Exploring the interface of a minibinder for a DUF2187 protein

The target is a DUF2187 domain-containing protein from Acinetobacter.

Target sequence: MELESTEDFLIGDTVVLDTAVLSATLKPFEGIYNVLEVYENTVCVLIELGTLTLNKKFVRHATVAELHAKRRLTEAEHAVAEVS

Starting minibinder sequence: MSEEEAKRAAELIFKAAGLKISRIEVEIIDDNLVLIRVPKLDEEKARRIRRAIAKNIPDLFILIKPKKNTTEIFIPAKEFLEWLKQQ

Folding the sequences together gives this model.
Amino acid sequence: MELESTEDFLIGDTVVLDTAVLSATLKPFEGIYNVLEVYENTVCVLIELGTLTLNKKFVRHATVAELHAKRRLTEAEHAVAEVS
Amino acid sequence: MSEEEAKRAAELIFKAAGLKISRIEVEIIDDNLVLIRVPKLDEEKARRIRRAIAKNIPDLFILIKPKKNTTEIFIPAKEFLEWLKQQ
């Protein structure tokens, strides 16, 4: 698995939450979200019921497969999409 | 984390955000999350809170949910307590 995104995020970017450290409250957030604000080490994303601000290391840009599916995909799901 | 500790930590964050909040209610959910309820915040005040958290505790997530008459703020309890202990 290659994680190449070391770039900062821009307002309006399409992202997913990319961490297994999510609490039960955050686990259901499997959508694609837009970046609302960017700080030095954190980003704020717009979610259905408000805003979520978290460290940049837990956020990544949505892949093409995820944009098509309109949700975060697991590692296994990405592997299937790549073979196809 | 106790409700008293959570309220004190919330007061410190609001002070860092430059906000004076008239009523702060806190609840600890499953020893995992702190729920902070305050009178409804406009976007400027919400932004001040987001900036204060980003500056002071950048490893923490913060979820802000507007409701009809209140604003609900969710913060992971363990990390919030660890930050409080350093203050």

Every structure and every effect on binding described here comes from computation, with no experiment behind it.

Should the binder edit D59A be avoided? Yes, predicted binding drops. In its binder loop, D59 forms a hydrogen bond to target N55 and a salt bridge with target K57. Alanine's methyl group can do neither, which probably explains the loss. The starting design remains the parent sequence, the best so far, against which the next mutant is judged.

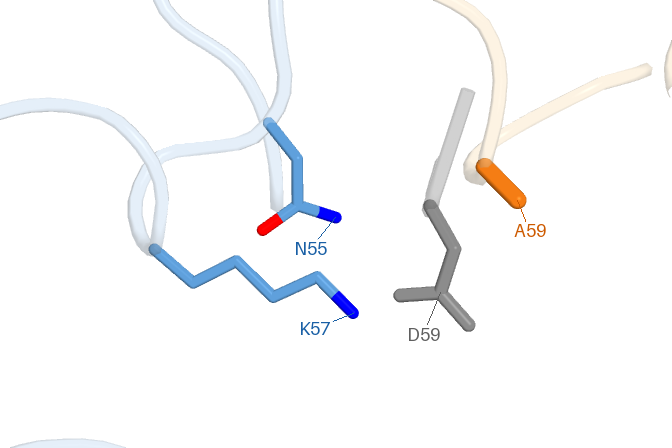
Binder edit D59A beside target N55 and K57, with the old side chain in gray, the new one in orange and target residues in blue. Only one of the repeated predictions is pictured each time, with dashes for its possible hydrogen bonds; a bond that most other predictions lack is treated as absent in the text.

Assuming the L60A mutant were built, would it beat the parent sequence at binding the target? Most likely yes, according to the prediction. This loop leucine only grazes target T53 and L54, and alanine just brushes T53. These contacts do not explain the gain, though a small side chain may let the loop settle more easily. L60A joins the parent sequence.

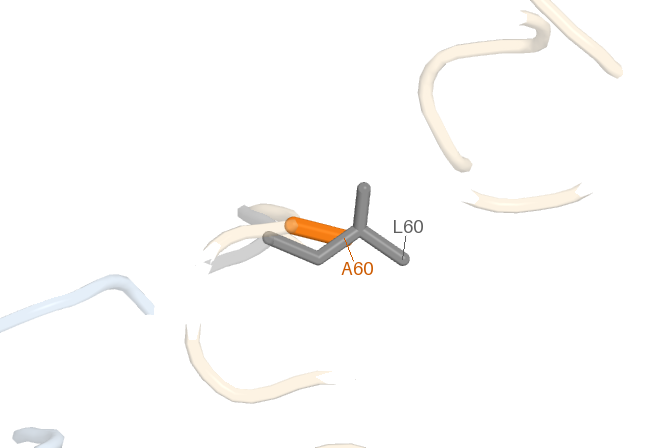
Binder edit L60A, with no target residue near enough to draw.

Does R50I make this a better binder? No, it is predicted to be a worse one. R50, on the binder's second helix, forms a salt bridge with target E37 and rests against C44. Isoleucine meets target Y39 and T53 instead, but that packing apparently cannot replace the charge pair. R50 stays.

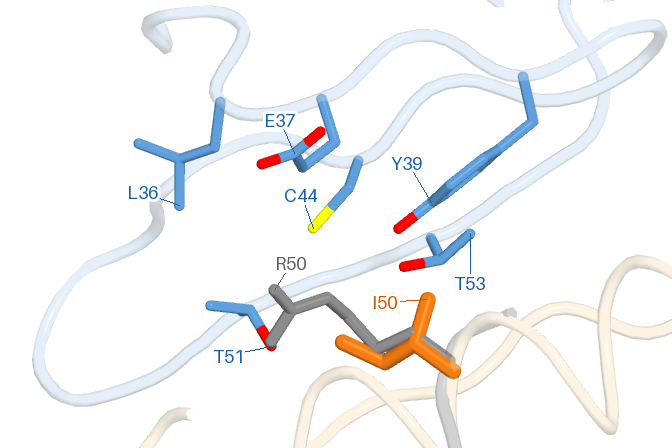
Binder edit R50I among target L36, E37, Y39, C44, T51 and T53.

With L63F, is predicted binding increased, decreased or unchanged? Decreased. On the binder's third strand, L63 nestles against the hydrophobic target residues I47 and L52. Phenylalanine keeps I47 but trades L52 for target L49, G50 and T51. Touching more residues need not mean fitting better, and the rigid ring may suit this patch less well. Leucine is kept.

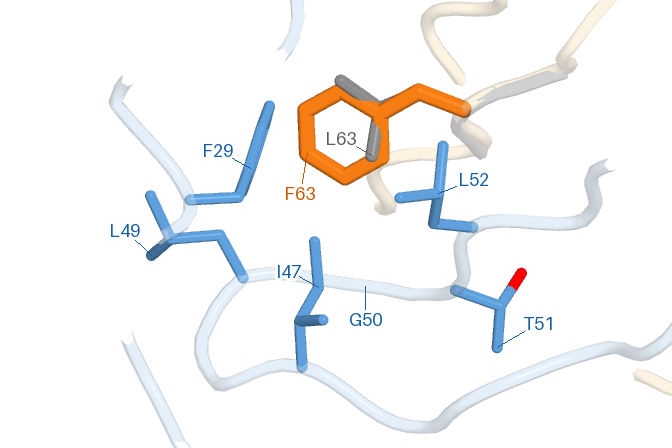
Binder edit L63F with target F29, I47, L49, G50, T51 and L52.

What verdict would you give P58K? Unfavourable; modelled binding goes down. The backbone of this loop proline hydrogen-bonds to target N55, whereas lysine merely skims target N41, T42 and N55. Binder F61 also loses touch with target L54. Proline restricts backbone motion and may hold the loop in a useful shape, so it remains.

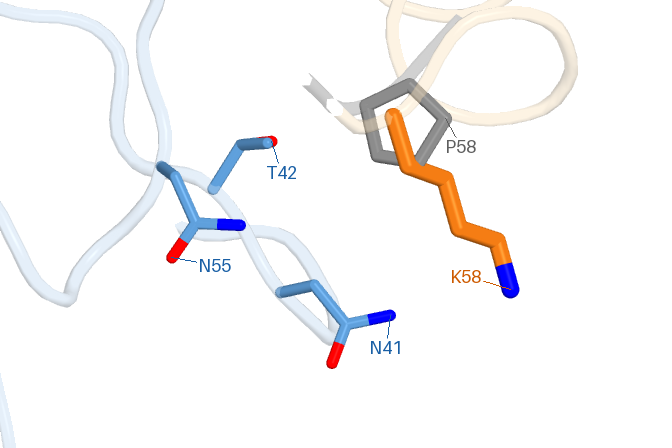
Binder edit P58K near target N41, T42 and N55.

Say we engineered P58T into the binder: gain, loss or no real change? A predicted loss. Threonine finds no lasting contact with the target. Binder D59 picks up a backbone hydrogen bond with target N55 but gives up its salt bridge to K57, while binder A54 and F61 part from target T42 and L52, respectively. This again suggests that proline organizes the loop, and the parent sequence stands.

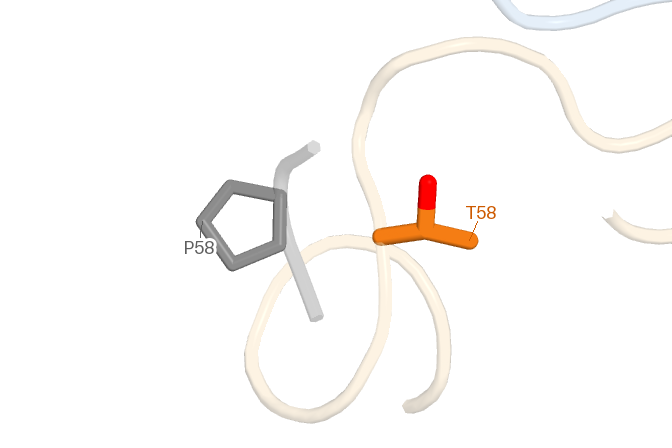
Binder edit P58T, with the old binder overlaid on the new pose and no target residue close enough to show.

Should A60K be avoided? Yes, predicted binding drops sharply. Alanine makes only glancing contact with target T53, yet the lysine mutant cannot be placed reliably on the target, so its contacts are unknown. Since alanine outperforms both leucine and lysine, this loop position seems to favor a small residue. A60 is retained.

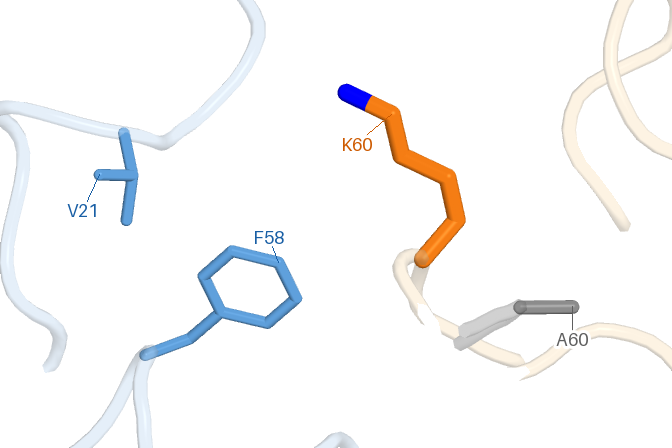
Binder edit A60K with target V21 and F58.

If the R47K mutant were built, would it beat the parent sequence? Probably not; they are predicted to be even. On the second helix, R47 lies against target E37 and forms a salt bridge with it. Lysine, also long and positively charged, does both. The parent sequence keeps R47.

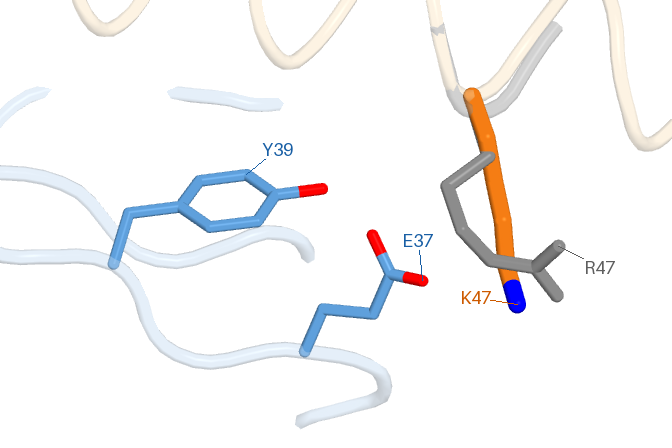
Binder edit R47K beside target E37 and Y39.

Does R50Y make this a better binder? No, the prediction is a far worse one. Arginine pairs with target E37 and touches C44, while the tyrosine mutant has no trustworthy bound arrangement to inspect. A plausible reading is that the bulky, neutral ring both forfeits the salt bridge and fits poorly. The edit is dropped.

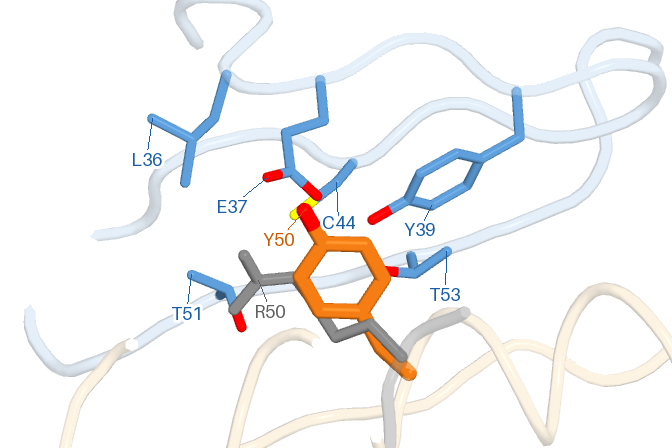
The R50Y mutant overlaid on the earlier design's pose, with target L36, E37, Y39, C44, T51 and T53.

Would you class binding after I62H as increased, decreased or unchanged? Increased, by prediction. Both residues lie against target T53 and share a backbone hydrogen bond with it from the third strand. Elsewhere, binder A54, D59 and L63 lose their contacts with target T42, K57 and I47, respectively, so the contacts do not account for the gain. Polar histidine may simply be a better neighbor for threonine. I62H is carried forward alongside L60A.

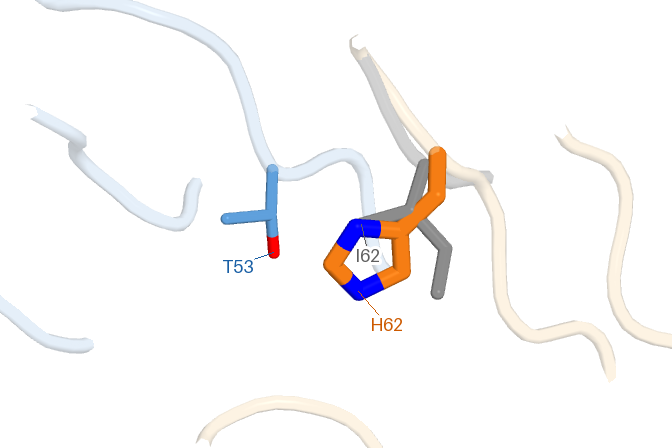
Binder edit I62H next to target T53.

What verdict would you give R47M? Neutral; predicted binding is about flat. Methionine cannot form arginine's salt bridge with target E37 and hardly reaches that residue. This salt bridge therefore seems dispensable, even though R50, which pairs with the same glutamate from the same helix, is sensitive to replacement. The parent sequence is unchanged.

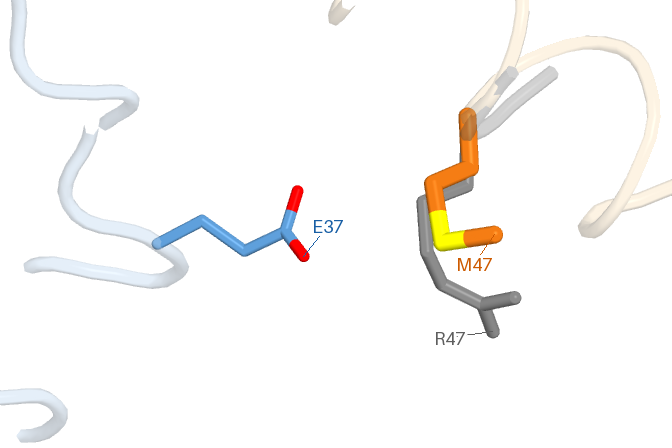
Binder edit R47M beside target E37.

Say we put K65I into the binder: gain, loss or no real change? A predicted gain. K65, on the third strand, only brushes target L49 and G50. Isoleucine settles against L49, and binder L33 makes contact with target T25. Matching one hydrophobic side chain with another is the likely benefit. K65I enters the parent sequence.

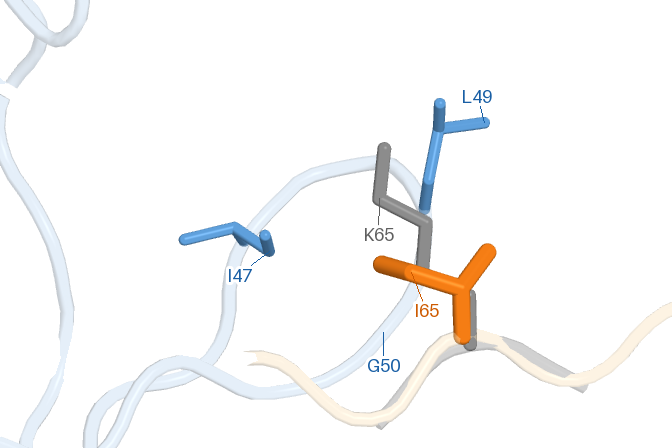
Binder edit K65I with target I47, L49 and G50.

Should I64K be avoided? Yes, binding is expected to drop. Lysine preserves this strand position's backbone hydrogen bond with target T51 and even adds another hydrogen bond to it. However, binder L33 leaves target T25, and binder R50 loses both its hydrogen bond and its packing with target Y39. Those distant losses may outweigh the local addition. I64 stays.

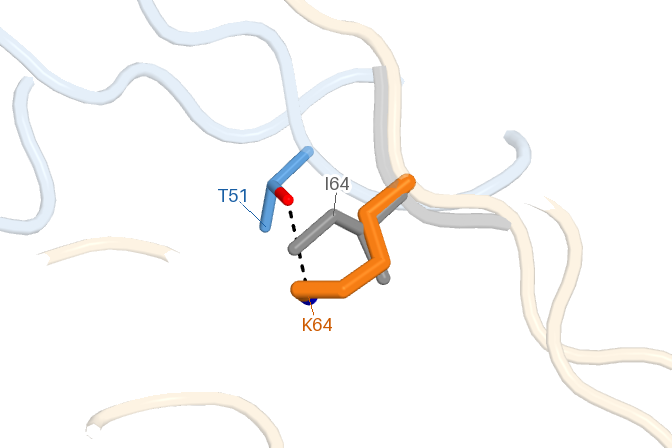
Binder edit I64K next to target T51.

Assuming the R51K mutant were made, would it outdo the parent sequence? Probably not; their computed binding is about even. Either residue leans on target Y39 from the second helix, presumably through the hydrocarbon stretch both possess. Binder R50 gains a contact with target T53, to no evident benefit. R51 is kept.

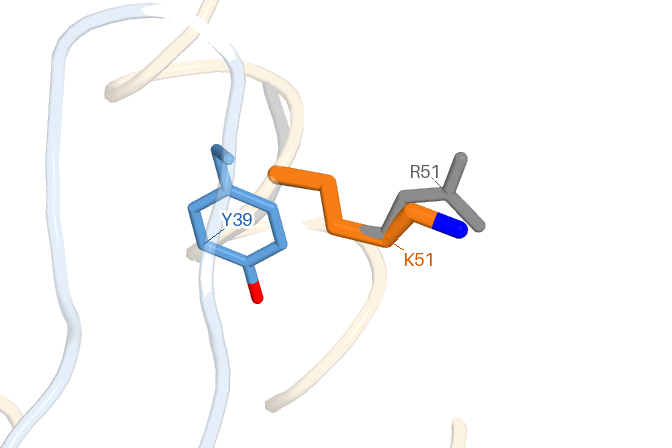
Binder edit R51K beside target Y39.

Does R50V make this a better binder? No, it is modelled as a worse one. Valine still touches target Y39 and C44 but lacks arginine's salt bridge to E37 and hydrogen bond to Y39. Binder L33 and D59 also let go of target T25 and N55, respectively. As with isoleucine, packing alone seems insufficient here, and arginine remains.

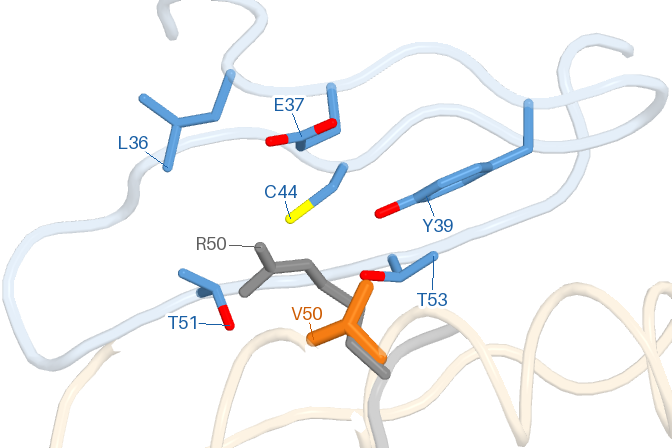
Binder edit R50V among target L36, E37, Y39, C44, T51 and T53.

Does D59L leave predicted binding increased, decreased or unchanged? Decreased. Leucine loses aspartate's hydrogen bond to target N55 and finds no stable partner. Binder A60 gains a backbone hydrogen bond with N55 and a contact with target F58, but binder P58 loses its bond to N55, and binder R50 separates from target Y39. Together with D59A, this suggests that the loop needs a polar side chain here. D59 is retained.

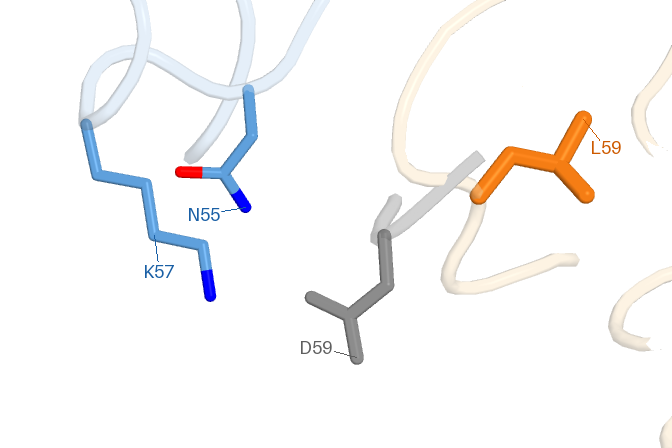
Binder edit D59L beside target N55 and K57.

The best design of the series combines L60A, I62H and K65I. It is predicted to bind far better than the starting design, and its interface is modelled with confidence.

Final sequence: MSEEEAKRAAELIFKAAGLKISRIEVEIIDDNLVLIRVPKLDEEKARRIRRAIAKNIPDAFHLIIPKKNTTEIFIPAKEFLEWLKQQ

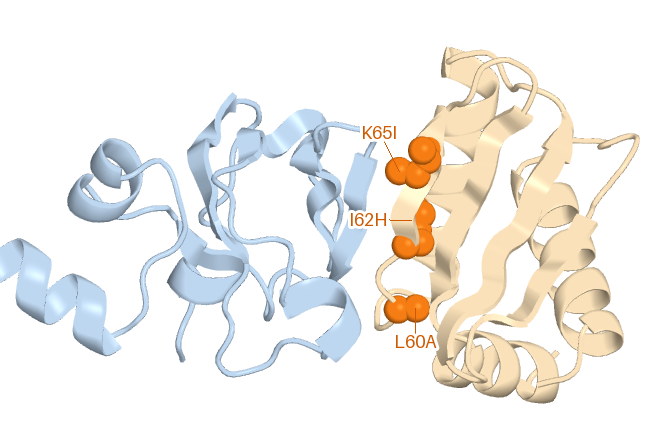
The final complex, with the target in pale blue, the binder in pale orange and the side chains changed by L60A, I62H and K65I as orange spheres.

What, then, does this target want from a binder? The predictions favor a third strand that pairs with the target's backbone, joining binder positions 62 and 64 to target T53 and T51. Along that strand, they prefer histidine to isoleucine at 62, leucine to phenylalanine at 63, and isoleucine to lysine at 64 and 65. Hydrophobic packing surrounds the pairing: binder L63 meets target F29 and L52, binder I65 meets target L49, and binder F61, which is never varied, covers target T25, L26, L52 and L54.

In the preceding binder loop, the predictions favor rigid proline at 58 and polar aspartate at 59, both hydrogen-bonded to target N55, followed by a small alanine at 60. On the second helix, they favor arginine at 50, which combines charge pairing, hydrogen bonding and packing across target E37, Y39 and C44. Binder position 47 tolerates lysine or methionine, and 51 tolerates lysine. The edits to avoid are those that replace P58 or put a nonpolar side chain at 50 or 59, and above all R50Y and A60K, which bring the largest predicted losses.